# Ranking minibinder variants against a DUF1508 protein

The target is a DUF1508 domain-containing protein from Mycobacteriaceae.

Target sequence: MTTARSRDIAAPNGATCVDEWESFGASFRVFDGPEWRIKHVTDHGRCTKIEDIVVSVIGRQYVDGRAERKIIIDGAHTPVITSTEARKLGSALIAAADAADE

Starting minibinder: SSPLERFEARLASLLALLASYTAQVLETRQYFKDAMAEEIELEKLAAEGSEEAKQQNAAILAEADRKQEDFFVLRYFKRKTQREIRELIASQ

Predicted starting complex, target first:
Amino acid sequence: MTTARSRDIAAPNGATCVDEWESFGASFRVFDGPEWRIKHVTDHGRCTKIEDIVVSVIGRQYVDGRAERKIIIDGAHTPVITSTEARKLGSALIAAADAADE
Amino acid sequence: SSPLERFEARLASLLALLASYTAQVLETRQYFKDAMAEEIELEKLAAEGSEEAKQQNAAILAEADRKQEDFFVLRYFKRKTQREIRELIASQ
């Protein structure tokens, strides 16, 4: 059960979407941070499938205001990328780590 | 098959995937509610000196931590599926 004081907690820095509080042990709420999207077109034909590589910061916030952030890397299951895509991914990962540290 | 048929098949597939992720998110939230009720009872027994209840409570908390990680992943894929549906419709 979320306490009344949980509603007084400011959203975490950089949060773009904040969920309702979950009530278990130490109450927490999930939130989204910034996201970077690298366009990646894997094919040569009729079936164009844009399988973007996405780097996304997600996190959870506790009732004392403390937040823990993590990084999701989605779309990297196809390991063949160009050097341009690799540089964009590297920059995104560094930016995501910086965002997650603050 | 025709372009319209391919569009309708892709949309149906994404809607099914969205329903699946939505159901899994709801199941995980139900797990949190059930685990909280059990934790409250076990905390009473542990306060009365039960070492078995302390051990059971620690196990529930550890499992809940794993479920929180699953929740992150499920929630991300639910939102991704919603975006893919919007992009598919907009491409029409």

All structures and binding outcomes here come from computation rather than measurement.

## 1. F72R/R79E

Is the F72R/R79E candidate predicted to bind better than the starting sequence, our initial working design? No, it ranks far worse and is set aside.

In the binder's second helix, Phe72 lies against the target's strand residues Val30, Ile58, Gly59, Arg60 and Lys70, while Arg79 forms a salt bridge with target Asp32. The candidate cannot be placed reliably on the target, so its contacts are unknown. Repulsion is plausible at both positions, but neither edit can be blamed alone.

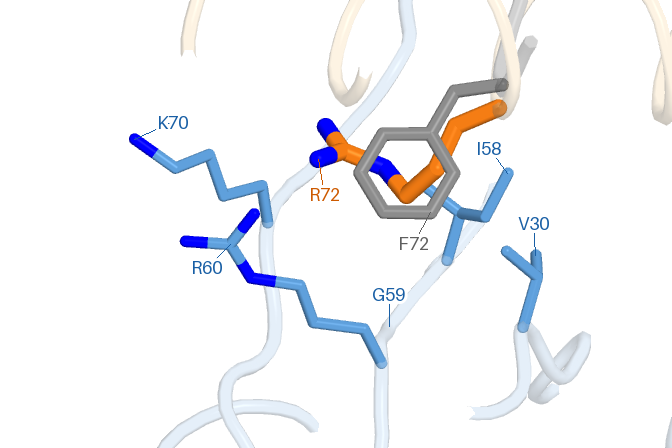
F72R is shown with the old side chain gray, the new one orange, and target Val30, Ile58, Gly59, Arg60 and Lys70 blue. Here and below, any dashes link polar atoms that lie close in one sampled model; some don't hold up in repeat predictions, and the text doesn't count them.

## 2. R75H

Would R75H be worth keeping? Not especially; predicted binding barely changes, so arginine stays.

Arg75, in the binder's second helix, rests on target Asp19 and Val30 and forms salt bridges with Asp19 and Asp32. Histidine keeps the packing and makes a hydrogen bond to Asp19 in place of the bridges. That bond may compensate, as may a new salt bridge from binder Glu69 to target Arg60.

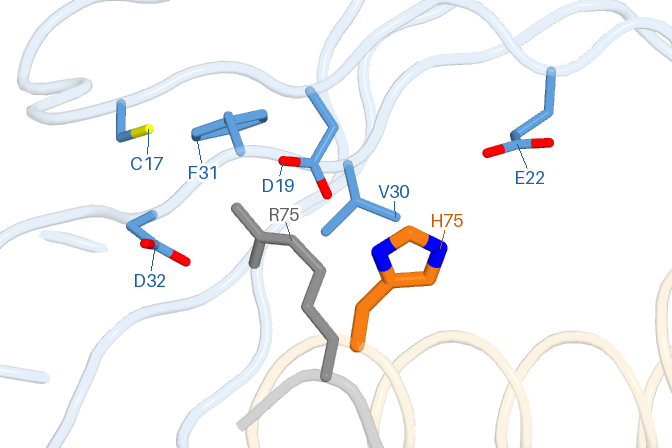
R75H is shown with target Asp19, Glu22, Val30 and Asp32.

## 3. R75K

If the binder carried R75K, would binding get stronger? No, it is expected to stay about the same, and the edit is dropped.

Lysine preserves the packing and the salt bridge to target Asp19, but pairs with Glu22 instead of Asp32. This acidic patch seems to accept several polar arrangements. Meanwhile, target Arg60 trades a hydrogen bond with binder Gln68 for a salt bridge with binder Glu69.

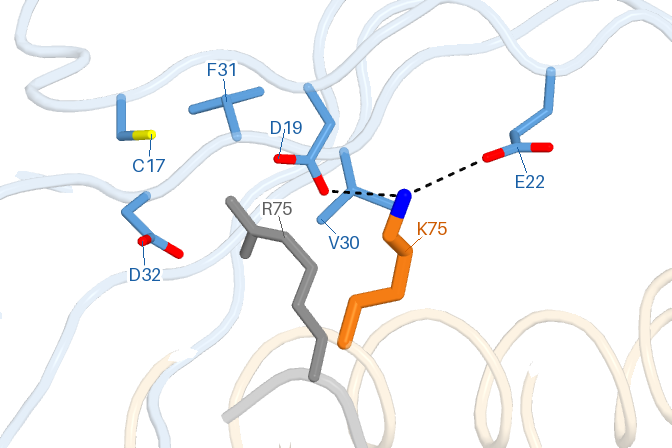
R75K appears beside target Asp19, Glu22, Val30 and Asp32.

## 4. F77W

Would the design bind better or worse after F77W? Neither, by prediction, so the working design stands.

Phe77, in the binder's second helix, only grazes target Asp74. The larger tryptophan makes fuller contact, but an aromatic ring probably gains little from lying against a charged carboxylate.

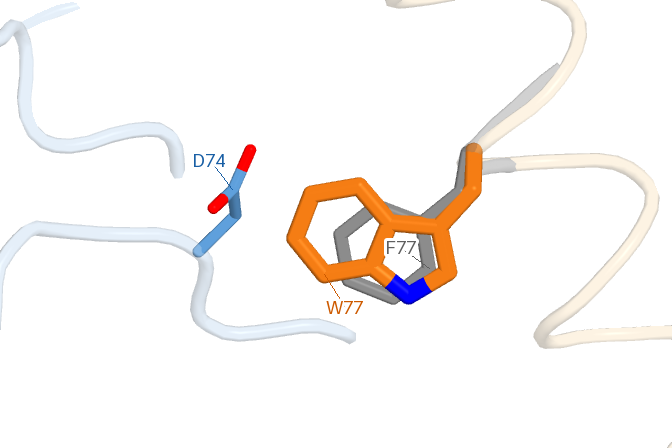
F77W is shown with target Asp74.

## 5. F71Y

Is the F71Y candidate a better binder than the working design? No, they are predicted to be on par, and tyrosine is not adopted.

At this second-helix position, either ring sits against target Val30. The added hydroxyl finds no hydrogen-bond partner on the target, which may be why it brings no benefit.

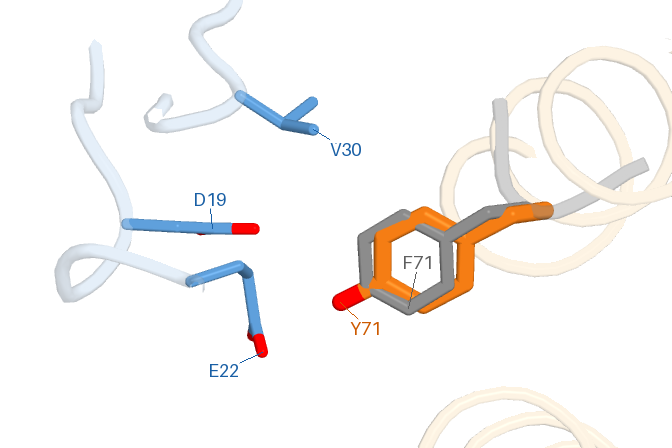
F71Y appears with target Asp19, Glu22 and Val30.

## 6. M36N

Would M36N be worth adopting? Yes, predicted binding improves, and the edit joins the working design.

Met36, in the binder's first helix, hardly reaches the target's loop residues Ser23 and Phe24. Asparagine settles against both and hydrogen-bonds to the Ser23 backbone. A polar side chain plausibly suits a loop with accessible polar groups. Binder Arg29 also gains a salt bridge to target Asp19, which may contribute.

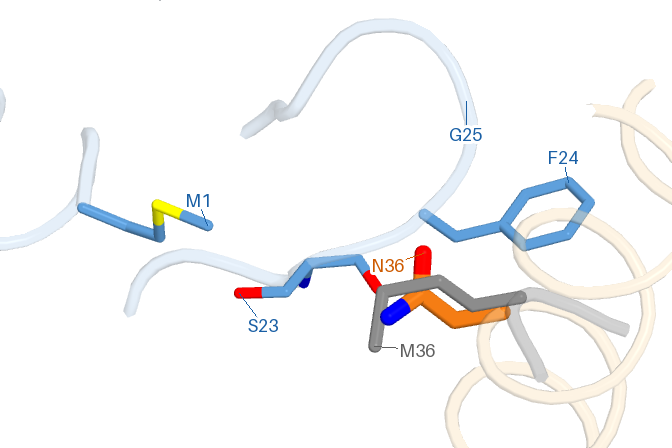
M36N is shown with target Ser23, Phe24 and Gly25.

## 7. F71L

Would F71L strengthen binding? Yes, it is predicted to, and the edit is carried forward with M36N.

In the working design, binder Phe71 contacts target Glu22 and Val30, whereas leucine keeps only Val30. New packing appears elsewhere: binder Glu39, Tyr76 and Phe77 meet target Phe24, Ser56 and Asp74, respectively. The smaller hydrophobic side chain may let both helices settle more snugly.

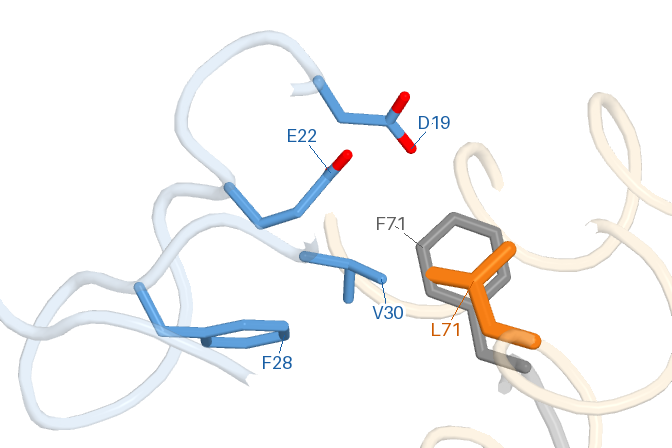
F71L appears among target Asp19, Glu22, Phe28 and Val30.

## 8. E39I

Would the design bind better or worse with E39I? Neither; the computed result is similar, so glutamate stays.

Glu39, in the binder's first helix, leans on target Phe24 and hydrogen-bonds to the Gly25 backbone. Isoleucine retains only the packing, and other contacts lapse, including binder Ile60 with Phe24. A more hydrophobic neighbor for that ring may roughly offset the losses.

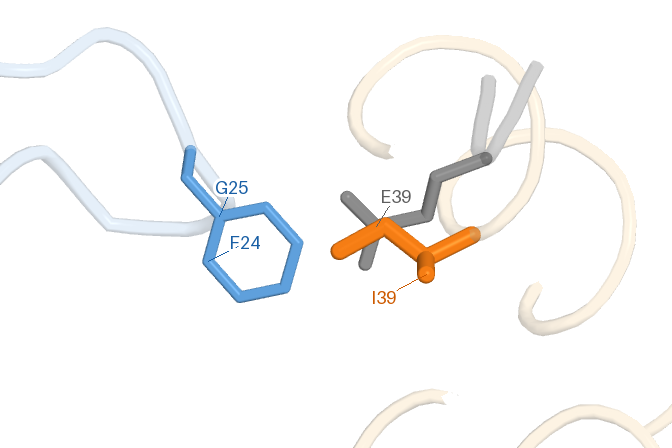
E39I is shown with target Phe24 and Gly25.

## 9. F77N

Does the F77N candidate outdo the working design? No, their predicted binding is level, and the edit is left out.

Binder Phe77 now rests against target Asp74, while asparagine makes no lasting contact with the target. Together with F77W, this suggests that packing here contributes little.

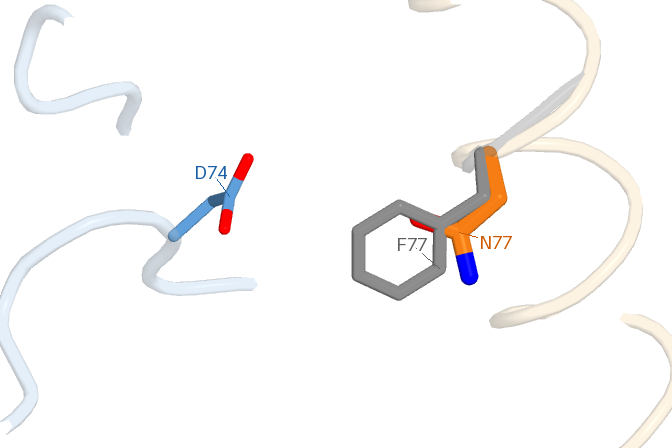
F77N appears beside target Asp74.

## 10. R75M

Would R75M be worth keeping? No, predicted binding declines steeply, so arginine remains.

Methionine still lies against target Asp19 and Val30 but cannot form the salt bridges to Asp19 and Asp32. Binder Arg29 also loses its bridge to Asp19, and binder Asn36 its hydrogen bond to target Ser23. Since histidine and lysine are tolerated in the starting design, the likely requirement is a polar partner for the acidic patch. Covering a carboxylate with a nonpolar group displaces water without replacing its hydrogen bonds.

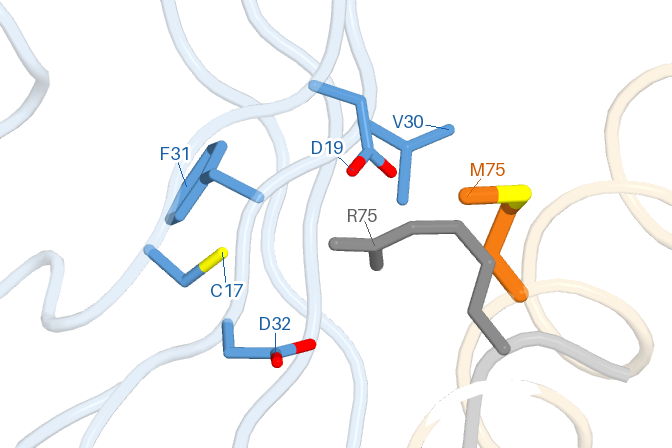
R75M is shown with target Asp19, Val30 and Asp32.

## 11. I60Q

If the binder carried I60Q, would it hold more tightly? No, modelled binding stays about the same, and isoleucine is retained.

Ile60, in the binder's second helix, sits against target Phe24, which glutamine only brushes. That contact appears dispensable. The hydrogen bond from binder Asn36 to target Ser23 also disappears, suggesting that this bond alone does not explain the benefit of M36N.

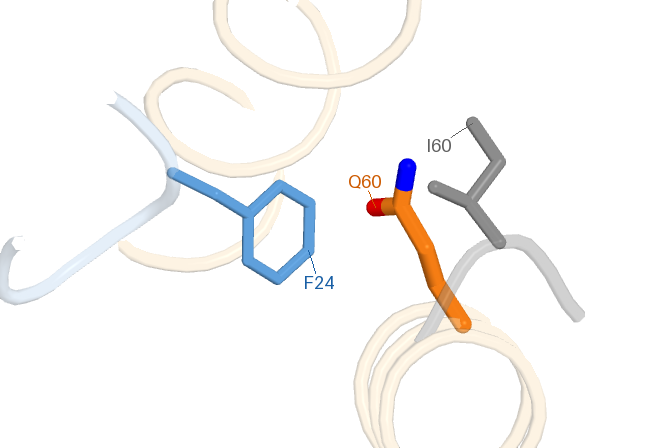
I60Q appears beside target Phe24.

## 12. K80R

Would the design bind better or worse after K80R? Neither, according to the prediction, so lysine stays.

At this second-helix position, both side chains form a salt bridge with target Asp74, so either form of positive charge seems adequate. Binder Phe77 loses its contact with the same aspartate at no evident cost.

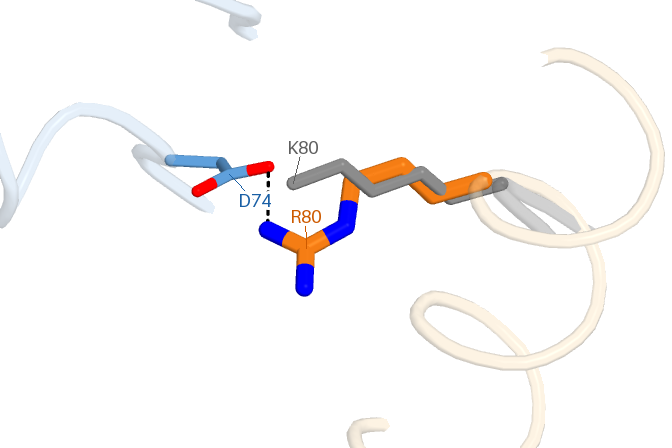
K80R is shown with target Asp74.

## 13. A35I

Is the A35I candidate a better binder than the working design? No, the two are computed to be on par, and alanine is kept.

Ala35, in the binder's first helix, already touches target Phe24. Isoleucine does too, but binder Phe32 and Asn36 lose their packing against target Glu22 and Ser23, respectively. The extra bulk seems to fit without reaching any new partner.

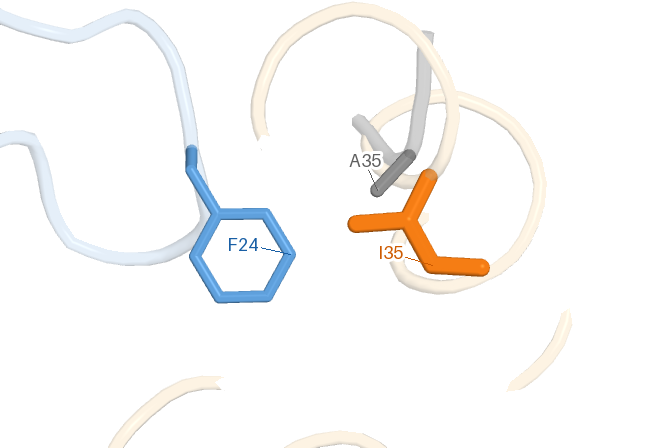
A35I appears beside target Phe24.

## 14. N36E

Would N36E be worth adopting? Not especially; predicted binding hardly moves, so asparagine stays.

Like binder Asn36, glutamate contacts target Ser23 and Phe24. It also hydrogen-bonds to Ser23, though the bond to the backbone is gone. The loop apparently accepts more than one polar partner.

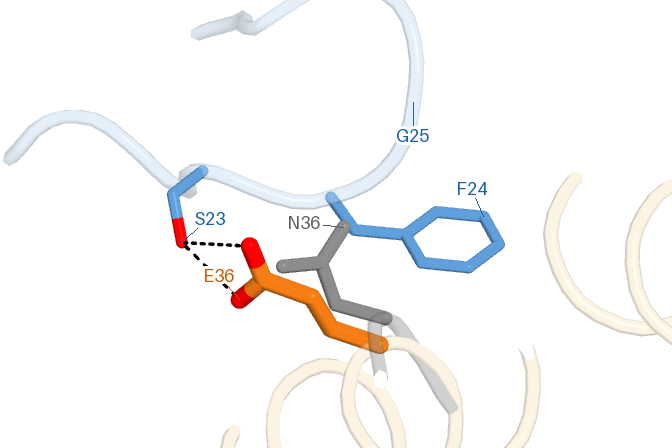
N36E is shown with target Ser23, Phe24 and Gly25.

## 15. A64M

Would binding get stronger with A64M? No, it is predicted to weaken instead, and the edit is dropped.

Ala64, in the binder's second helix, lies against target Phe24, whereas methionine finds no stable target contact. Binder Ala35 also loses Phe24, and the hydrogen bond from binder Asn36 shifts along the target backbone from Ser23 to Gly25. The long side chain probably disturbs the space where the Phe24 ring sits.

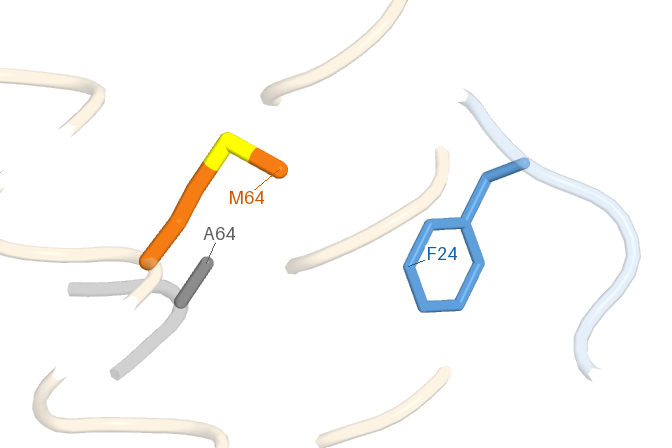
A64M appears beside target Phe24.

## 16. F72A

Would the design bind better or worse after F72A? Neither; it is expected to bind similarly, and the working design is unchanged.

Binder Phe72 spans target Val30, Ile58, Gly59 and Arg60, while alanine reaches only Val30 and Ile58. Among other shifts, binder Asp65 gains a salt bridge and a backbone hydrogen bond with Arg60, which may compensate. An aromatic ring does not appear essential here.

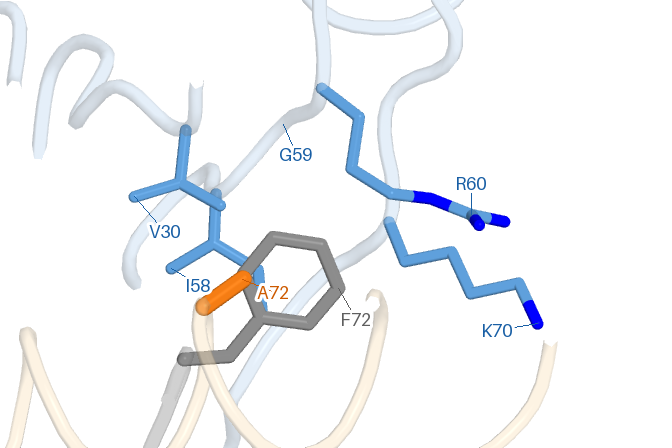
F72A is shown with target Val30, Ile58, Gly59 and Arg60.

## 17. N36S/F72K

Is the N36S/F72K candidate better than the working design? No, it is predicted to be a poorer binder, and neither edit is kept.

Binder Ser36 still touches target Phe24 but loses the packing and hydrogen bond with Ser23. Binder Lys72 covers the same residues as phenylalanine, yet brings positive charge close to target Arg60. Either change could be responsible, and new salt bridges from binder Asp65 and Glu69 to Arg60 apparently fail to offset the cost.

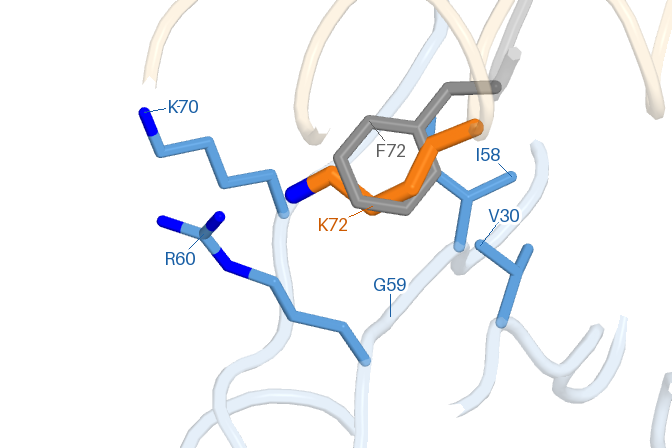
F72K appears among target Val30, Ile58, Gly59, Arg60 and Lys70.

## 18. R29K/F77S

Would R29K/F77S be worth keeping? Yes, computed binding improves, and both edits enter the working design.

Lys29, in the binder's first helix, preserves arginine's salt bridges to target Asp19 and Glu22. Binder Ser77 gives up phenylalanine's contact with target Asp74, and binder Glu39 no longer leans on target Phe24. These contacts do not explain the gain, and neither edit can be credited alone.

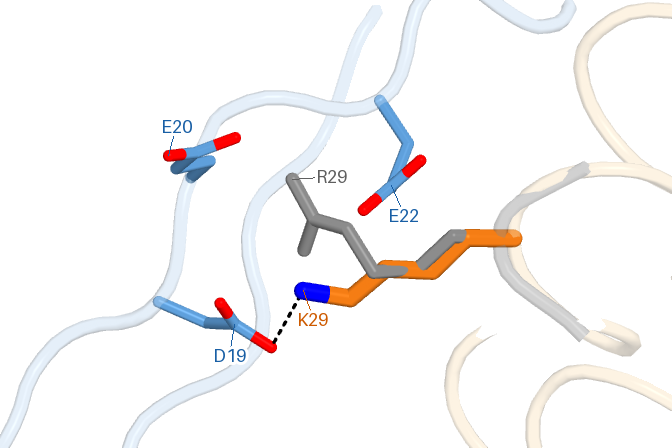
R29K is shown with target Asp19, Glu20 and Glu22.

## 19. F72M

If the binder carried F72M, would binding get stronger? Yes, it is predicted to strengthen, and the edit is adopted.

Binder Met72 covers target Val30, Ile58, Gly59 and Arg60 just as phenylalanine does, and binder Lys80 adds packing against target Asp74. A flexible, uncharged chain may follow the strand surface better than a rigid ring, although the unchanged partners leave the reason uncertain.

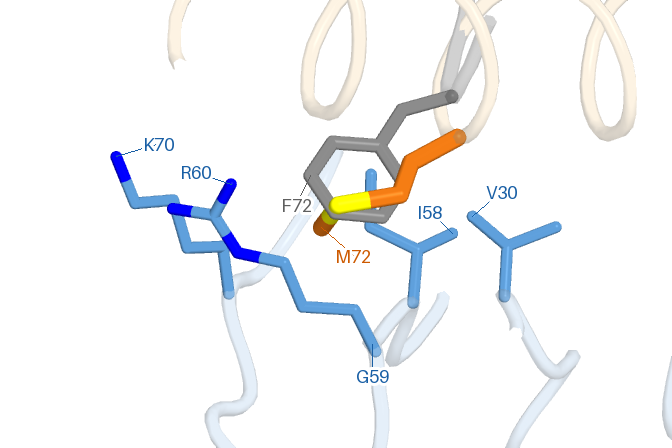
F72M appears among target Val30, Ile58, Gly59 and Arg60.

## The resulting design

The best design overall carries R29K/M36N/F71L/F72M/F77S. It ranks far above the start in predicted binding, and its interface is modelled with confidence.

Final sequence: SSPLERFEARLASLLALLASYTAQVLETKQYFKDANAEEIELEKLAAEGSEEAKQQNAAILAEADRKQEDLMVLRYSKRKTQREIRELIASQ

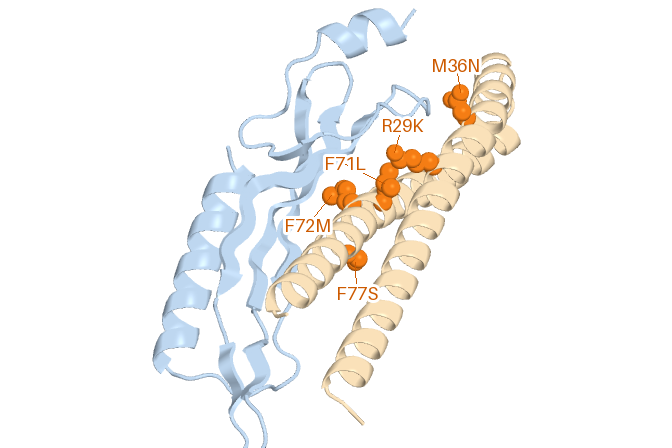
The whole final complex is shown with the target pale blue, the binder pale orange, and side chains that differ from the start as orange spheres.

## What this target wants from a binder

The predictions favor polar, mostly positive partners for the target's acidic residues. Binder Lys29 pairs with target Asp19 and Glu22, Arg75 with Asp19 and Asp32, Arg79 with Asp32 and Glu35, and Lys80 with Asp74. The clearest evidence is at binder position 75, where arginine, lysine and histidine all serve. The target's basic Arg60 and Lys70 are in turn met by binder Asp65 and Glu69.

Over target Val30 and Ile58, the predictions favor medium-sized hydrophobic side chains: leucine at binder position 71 and methionine at 72. Nearby, binder Tyr76, which no candidate varies, lies across the strands and hydrogen-bonds to target Asp74.

At the target's loop, binder Phe32, Ala35, Ile60, Leu61 and Ala64 surround Phe24. A small residue is favored at binder position 64, and a polar one able to reach target Ser23 at position 36. Binder positions 35, 39, 60 and 77 tolerate the substitutions tried.

The predictions argue against a nonpolar side chain at binder position 75 and added bulk at 64. Positive charge at 72 and negative charge at 79 also look best avoided, though that evidence comes only from paired edits.